Nanobody variants against a Peptidase M15C domain-containing protein

The site on this Peptidase M15C domain-containing protein posed a problem of mixed chemistry. Its helices displayed small, sulfur-containing and aromatic residues alongside acids and other polar groups, and the nanobody's loops had to match them in both shape and polarity. All structures and binding effects described here were computed, and would need to be confirmed by experiment.

Target sequence, possibly one domain of the protein: MASLSDTQFDFLQDVYMLLACIMSQGWKVTFGEVARPIEMQEIYVRTGRSKTMNSQHIPRLAIDLNFFKPTPGGGTEYVCTKEAIQGFGDYWEGLNPKNSWGGNWNSFKDTPHFQRRR

Starting nanobody: EVQLVESGGGLVQPGGSLRLSCAASGFRFGVYAMSWVRQAPGKGLEWIGRIGPKDNTDYNPSLESLVTISRDNSKNTLYLQMNSLRAEDTATYYCARNDIFDIFGRDRWNLDVWGQGTTVTVSS

Here is the predicted structure of the unmutated complex.
């Protein structure tokens, strides 16, 4: 079984590939949440924002991204729909069988969210 | 502008080996899967294989023992090594770029940029 740090490194390499893919298509992207302290997860559970203490943000195996799609006028616009981001979600899931994009989840879709399961 | 330029073709004797190169420019080579395809005279296109951005390869089973696809992302170059060549391997060989969203082969033929080809002739 790979160590947590080996898994974190492999995850980081896939994040690098994903960012390169996004930027190669002319999109802008910024980070959302990357690491989540365990104390923040406790707050999320207490306030109903999460149903579990098992977030991949805690072991640093998840990242949120904000997507900005190029427009015909040369600028960009923020997008967050499954349809707009699907290609990048598919790219992410194609890099490793343990990669999961939140936009493909059956309920509580989370289109900014990219993770590696352990 | 996006370009793929094949090189290394030519005349080779039966039993010989040949390495083809494909120089890529105008796009971020390292994030794309890349494919080789060939066309023998008077025949249709035959998919040879693909290499993904993490060097994962997938080959046409009928050619798998005869070919090796590799890439050097620092040189933006795709390679096809062919060994034990026979007259039936005479063809024009094309490199092609896979659609960025199908990098793991749901459709072998989802190829959005093609080179002009390089001709390999296997003859005494």
């Amino acid at each position: 079984m790979a160590s947590l740090s080996d898994t974190q490194f492999d995850f980081l390499q896939d994040v690098y590939m994903l960012l390169a893919c996004i930027m190669s298509q002319g999109w802008k992207v910024t980070f959302g949440e990357v690491a989540r302290p365990i104390e923040m997860q406790e707050i999320y559970v207490r306030t109903g924002r999460s149903k579990t203490m098992n977030s991949q943000h805690i072991p640093r195996l998840a990242i949120d991204l904000n997507f900005f799609k190029p427009t015909p006028g040369g600028g960009t616009e923020y997008v967050c729909t499954k349809e707009a981001i699907q290609g990048f979600g598919d790219y992410w899931e194609g890099l490793n069988p343990k990669n999961s994009w939140g936009g493909n989840w059956n309920s509580f879709k989370d289109t900014p969210h990219f993770q590696r399961r352990r | 502008e996006v370009q793929l330029v094949e090189s290394g073709g030519g005349l080779v004797q039966p039993g010989g080996s040949l390495r083809l190169s494909c120089a890529a420019s105008g796009f971020r080579f390292g994030v794309y899967a890349m494919s080789w395809v060939r066309q023998a005279p008077g025949k249709g296109l035959e998919w040879i294989g693909r290499i993904g951005p993490k060097d994962n390869t997938d080959y046409n089973p009928s050619l798998e023992s005869l070919v090796t696809i590799s890439r050097d992302n620092s040189k933006n170059t795709l390679y096809l090594q062919m060994n034990s060549l026979r007259a039936e391997d005479t063809a024009t060989y094309y490199c092609a770029r896979n659609d960025i969203f199908d990098i793991f082969g749901r459709d072998r033929w989802n190829l959005d940029v093609w080179g002009q080809g390089t001709t390999v002739t296997v003859s005494s």

Residues were numbered sequentially along each chain, without an antibody scheme. The starting binder met the target through R28, V31 and Y32 in CDR1, P53 and K54 in CDR2, and I100, F101, I103, F104 and R106 in CDR3. Each mutant was built from and compared with the working design, meaning the best sequence up to that point.

With V31I in CDR1, predicted binding improved. Valine had rested against target A20 and made a backbone hydrogen bond to target Y91. Isoleucine kept both and also reached C21, so its extra carbon probably filled nonpolar space. Elsewhere, binder K54 gained contact with target M17, and binder I100 lost contact with target Q25. V31I was carried forward.

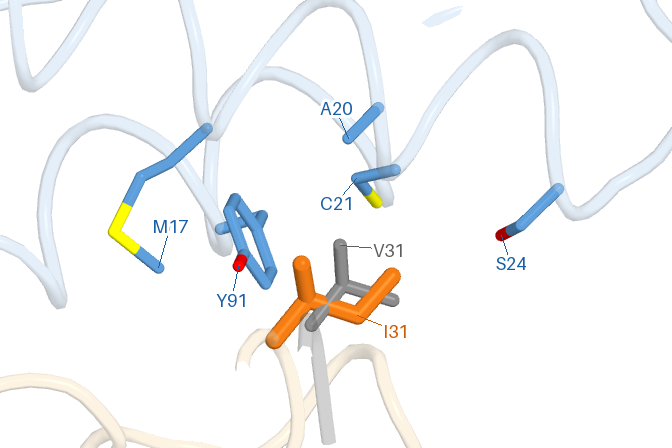
V31I beside target M17, A20, C21, S24 and Y91, with the old side chain gray, the new one orange and target residues blue. Each close-up shows one of several predicted models, with close polar atoms joined by dashes; the text goes by what most predictions agree on, which may be fewer bonds.

The modelled interaction of the I100Y mutant, in CDR3, lost a great deal of strength against the working design. Isoleucine had lain against target C21 and Y91, whereas the mutant could not be placed reliably. The larger, polar-tipped ring may not have fitted there.

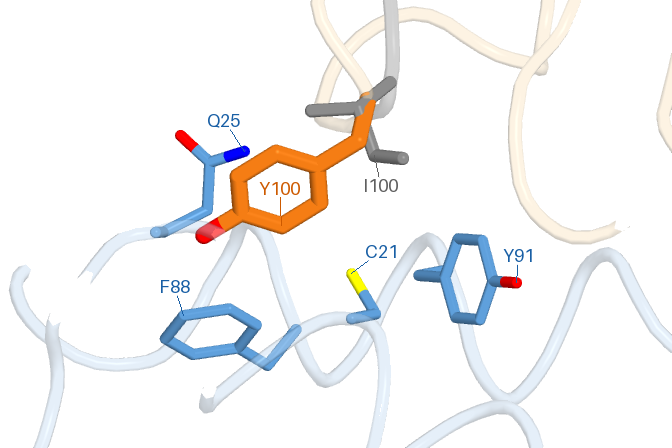
I100Y beside target C21, Q25, F88 and Y91.

The predicted grip of the K54R mutant, in CDR2, loosened sharply. Lysine had formed a salt bridge with target D14 and leaned on M17, but no dependable binding arrangement emerged with arginine. Since the charge was conserved, the broader guanidinium group was a plausible cause.

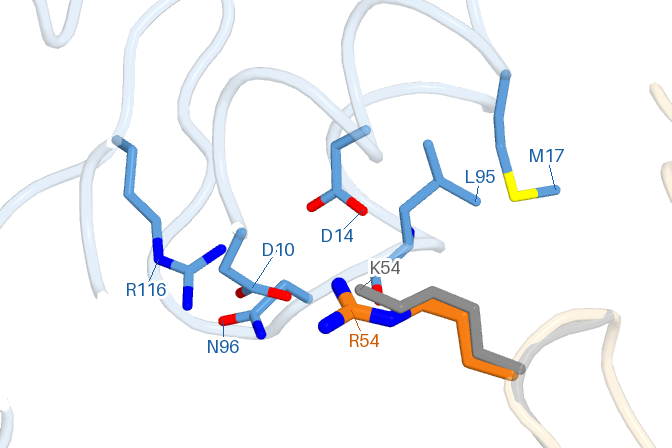
K54R overlaid on the earlier design's pose, with target D10, D14, M17, L95 and R116.

As for I103F in CDR3, computed binding suffered. Isoleucine had fitted against target Y91, G94 and L95, and phenylalanine left the binder's placement uncertain. Both side chains are hydrophobic, which suggested a problem of size or shape.

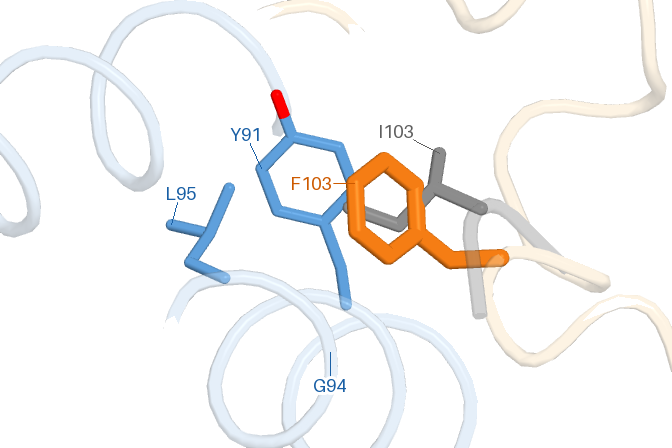
I103F beside target Y91, G94 and L95.

With I31D, predicted binding weakened greatly. Isoleucine had covered target A20 and C21, while the aspartate mutant gave no trustworthy model of the complex. Burying a carboxylate on that nonpolar patch would probably strip it of water without offering a compensating charge.

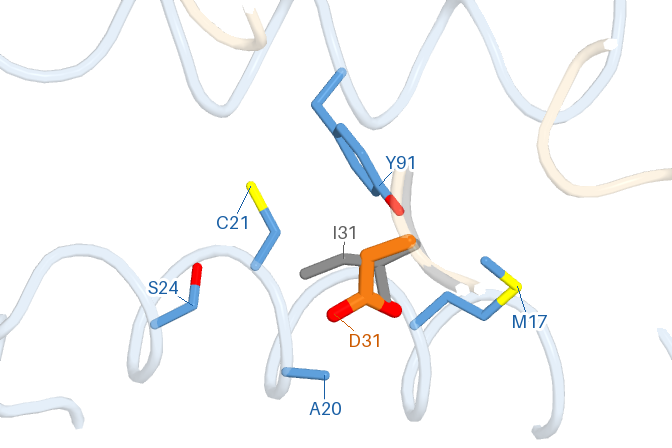
I31D overlaid on the earlier design's pose, with target A20, C21 and Y91.

The interaction made by the F101G mutant, in CDR3, was computed to be far weaker than that of the working design. The ring had sat against target Q25, G87 and F88, and without it the binder found no convincing position. Glycine removes the side chain and frees the backbone, and either effect could have contributed.

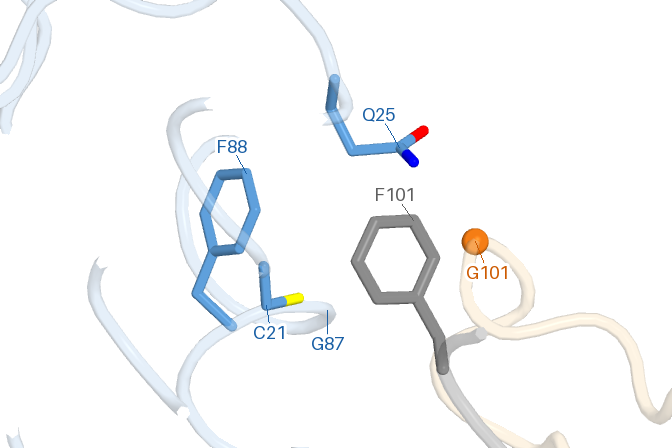
F101G overlaid on the earlier design's pose, with target C21, Q25, G87 and F88.

The modelled grip of the G30M mutant, in CDR1, neither tightened nor loosened appreciably. Glycine had only grazed target M17. Methionine settled against both Y16 and M17, while binder K54 lost its own contact with M17. The added surface brought no clear benefit, and G30 stayed.

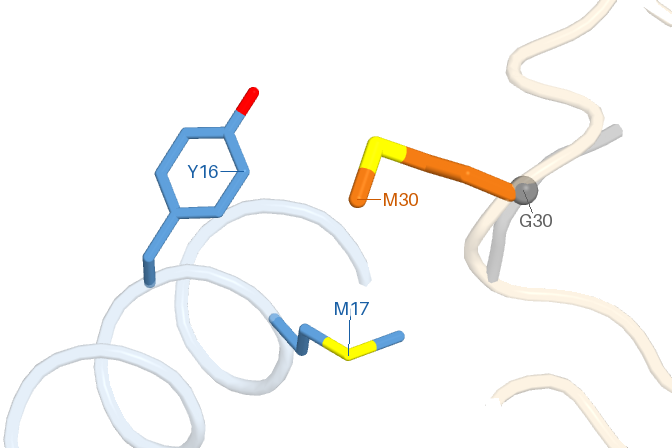
G30M beside target Y16 and M17.

In the case of G30L, predicted binding was essentially unaffected. Leucine also reached target Y16 and M17, this time at no cost to binder K54. The contact lost with methionine was therefore unlikely to be the whole explanation, and covering this patch seemed to be worth little. G30 again stayed.

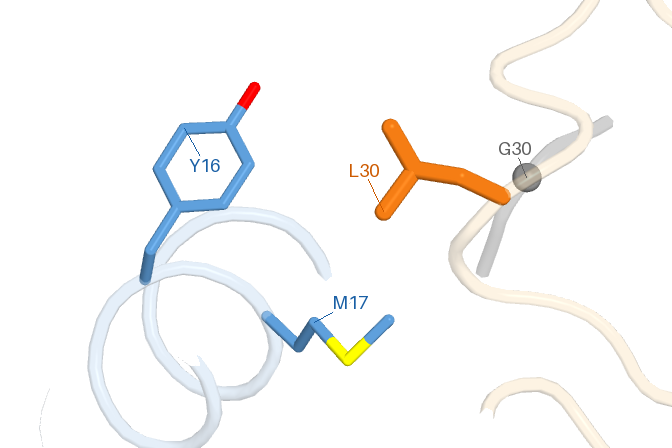
G30L beside target Y16 and M17.

With Y32F in CDR1, computed binding weakened. Tyrosine had hydrogen-bonded to target Q25 in the starting model, though it only brushed that residue in the working design. Phenylalanine made no consistent target contact, and binder I103 lost its hold on target L95. The hydroxyl may have supplied a weak polar interaction or helped position the loops.

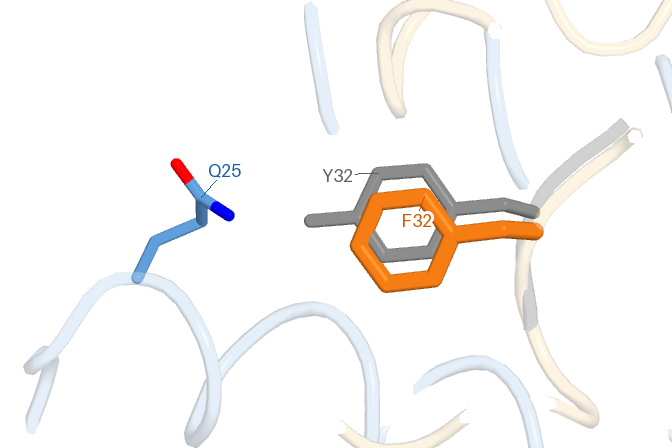
Y32F beside target Q25.

The predicted interaction of the F101Q mutant lost much of the working design's strength. Where phenylalanine had spanned target Q25, G87 and F88, glutamine left the complex poorly defined. Glutamine lacks glycine's backbone freedom, so loss of the large nonpolar ring was the simplest reading of both results.

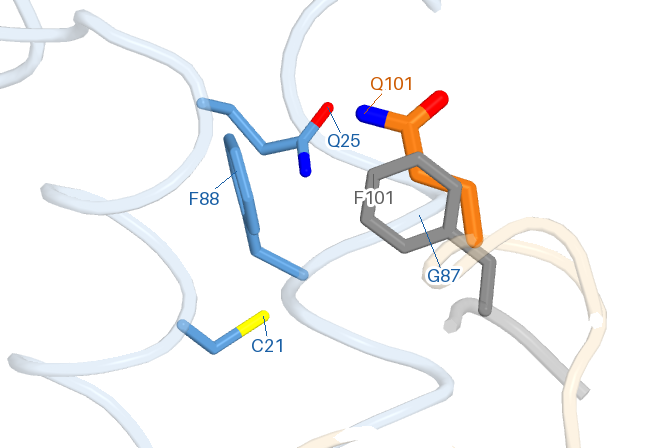
F101Q beside target C21, Q25, G87 and F88.

The computed grip of the R28L mutant, in CDR1, tightened. Arginine had hydrogen-bonded to target Y16 and rested on A20, whereas leucine only skimmed A20 and S24. These contacts did not explain the gain, although holding a flexible, charged side chain there may have been costly. R28L joined V31I in the working design.

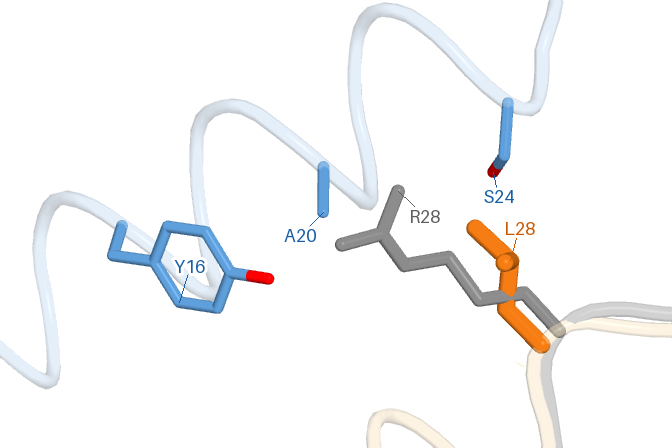
R28L beside target Y16, A20 and S24.

As for the reversion I31V, predicted binding suffered. Valine kept target A20 and the backbone hydrogen bond to Y91 but fell short of C21, and binder F101 lost contact with target Q25. Binder L28 settled onto target A20 and binder K54 gained a hydrogen bond to the backbone of target L95, apparently without making up the difference. I31 was retained.

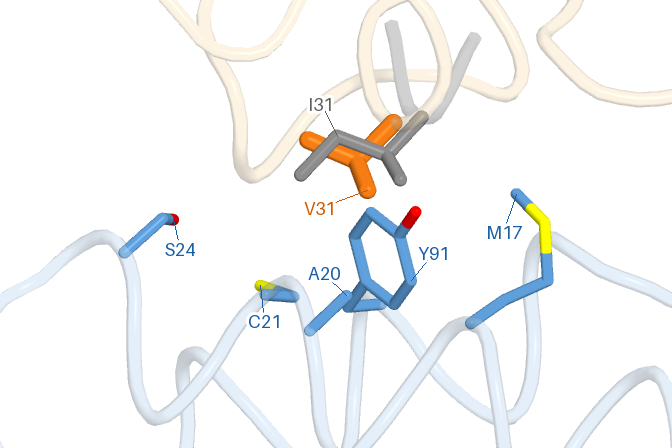
I31V beside target M17, A20, C21, S24 and Y91.

With I31L, modelled binding weakened. Leucine preserved the contact with target A20 and the backbone hydrogen bond to Y91, but lay against M17 instead of C21. Leucine and isoleucine differ in branching rather than size, so this supported the idea that reaching C21 mattered.

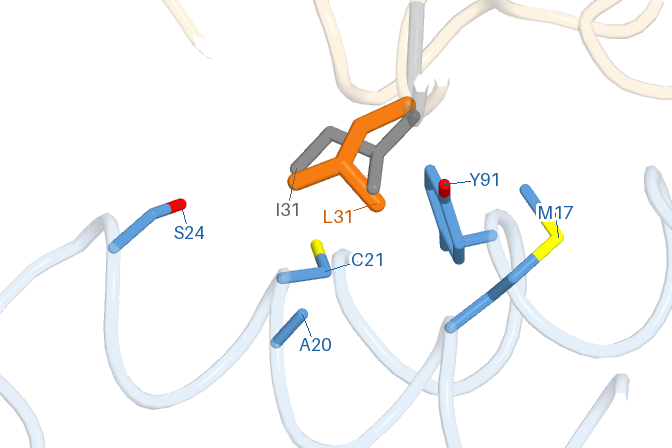
I31L beside target M17, A20, C21, S24 and Y91.

The interaction made by the F101Q mutant, now built with L28 present, was predicted to be far weaker than that of the working design. Of the ring's target partners, glutamine kept G87 and lost Q25 and F88. Binder I103 also lost target G94 and L95, suggesting that F101 helped seat the neighbouring part of CDR3.

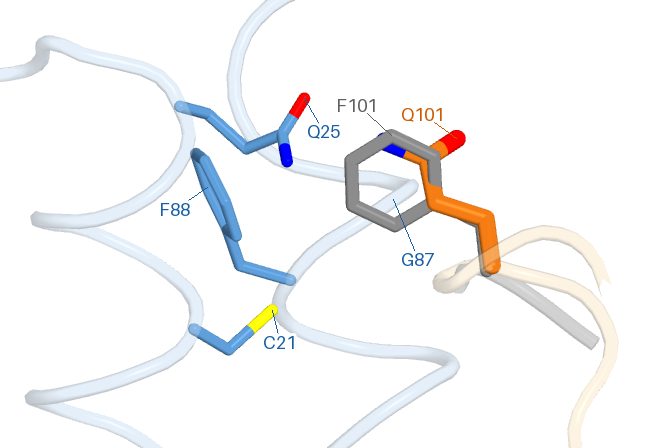
F101Q beside target C21, Q25, G87 and F88.

The predicted grip of the F104L mutant, in CDR3, tightened. Phenylalanine had made only glancing contact with target G94, while leucine sat closely against it. Glycine leaves the helix backbone exposed, and the smaller aliphatic side chain probably approached that surface more easily. F104L was carried forward with R28L and V31I.

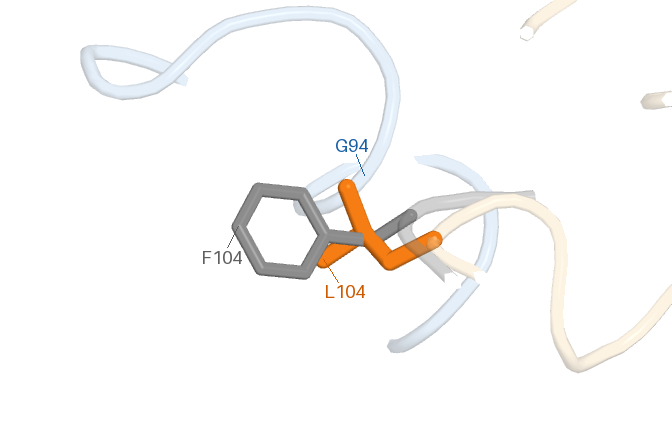
F104L beside target G94.

In the case of I100P, computed binding suffered badly. Isoleucine's close fit against target C21 and Y91 gave way to faint contact with C21, Q25 and Y91, although binder K54 gained a hydrogen bond to the backbone of target L95. Proline probably left the space underfilled and may also have strained the loop.

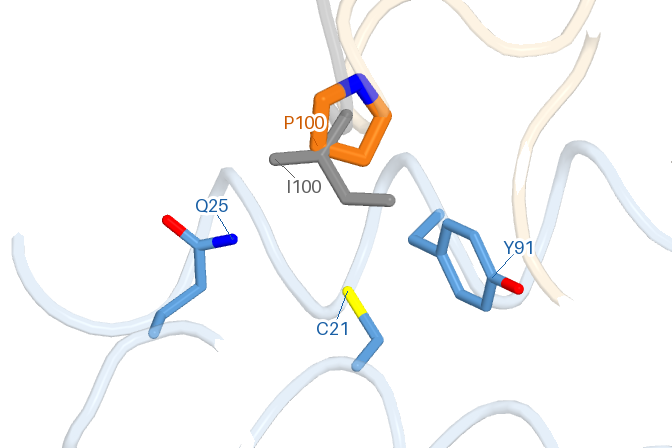
I100P beside target C21, Q25 and Y91.

With I103L, predicted binding held roughly steady. Leucine kept target Y91 and L95 but gave up G94. This position seemed more tolerant of altered branching than binder position 31, but with no clear gain the working design kept I103.

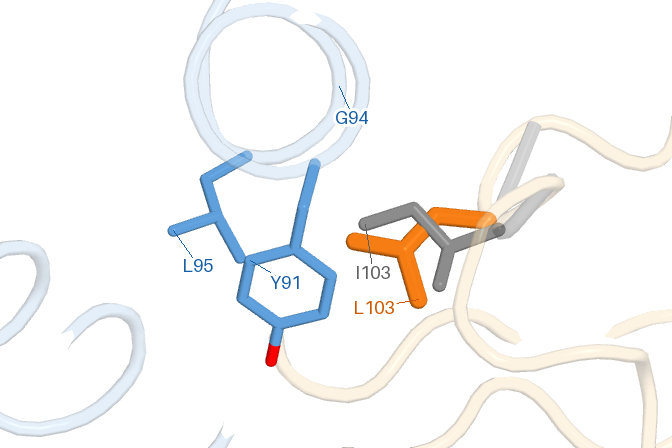
I103L beside target Y91, G94 and L95.

The modelled interaction of the I103F mutant, now built with L28 and L104 present, fell far below the working design in strength. Phenylalanine met target Y91, G94 and L95 just as isoleucine had, and binder K54 gained a hydrogen bond to the backbone of target L95. The contacts thus left the loss unexplained. Strain from accommodating the ring would be consistent with both I103F results and with the tolerance of leucine.

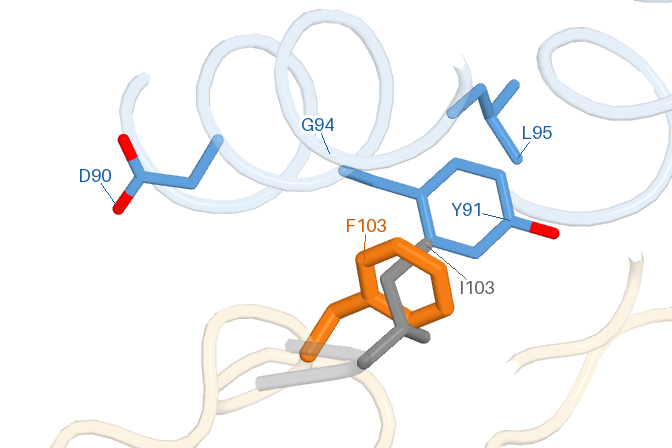
I103F beside target D90, Y91, G94 and L95.

The best design overall carried R28L, V31I and F104L. It was predicted to bind far better than the starting nanobody, and its interface was modelled with confidence.

Final nanobody: EVQLVESGGGLVQPGGSLRLSCAASGFLFGIYAMSWVRQAPGKGLEWIGRIGPKDNTDYNPSLESLVTISRDNSKNTLYLQMNSLRAEDTATYYCARNDIFDILGRDRWNLDVWGQGTTVTVSS

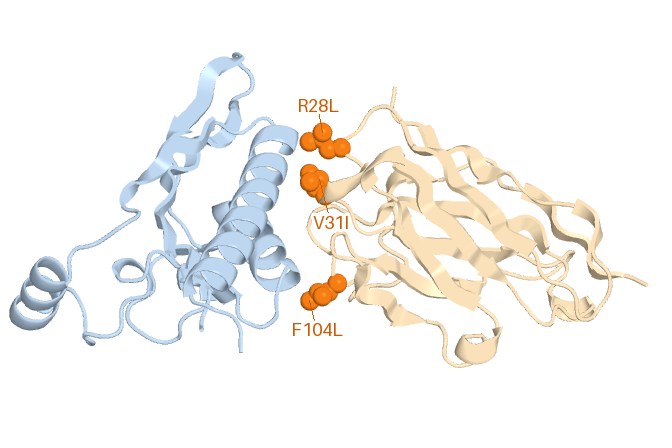
The final complex, with the target pale blue, the binder pale orange and side chains that differ from the start as orange spheres.

The predictions favored a binder that covered the target's helices with closely fitted hydrophobic side chains. Around target A20, C21 and Y91, that meant isoleucine at binder positions 31 and 100. Binder position 101 did best with phenylalanine across target Q25, G87 and F88, position 103 with isoleucine or leucine against target Y91 and L95, and position 104 with leucine over target G94. Leucine was also preferred to arginine at binder position 28, despite its light contact.

Among polar residues, the predictions favored tyrosine at binder position 32 and lysine at 54. In the final model that lysine formed salt bridges with target D10 and D14 and lay along M17 and L95, though close to the like charge of target R116. Binder P53 also rested on target M17 but was never varied.

The models argued against aromatic rings at binder positions 100 and 103, proline at 100, glycine or glutamine at 101, arginine at 54, and a shorter, differently branched or acidic side chain at 31. Extra bulk at position 30 brought no clear gain. On this target, predicted binding appeared to depend more on the shape of each side chain than on how much surface it added.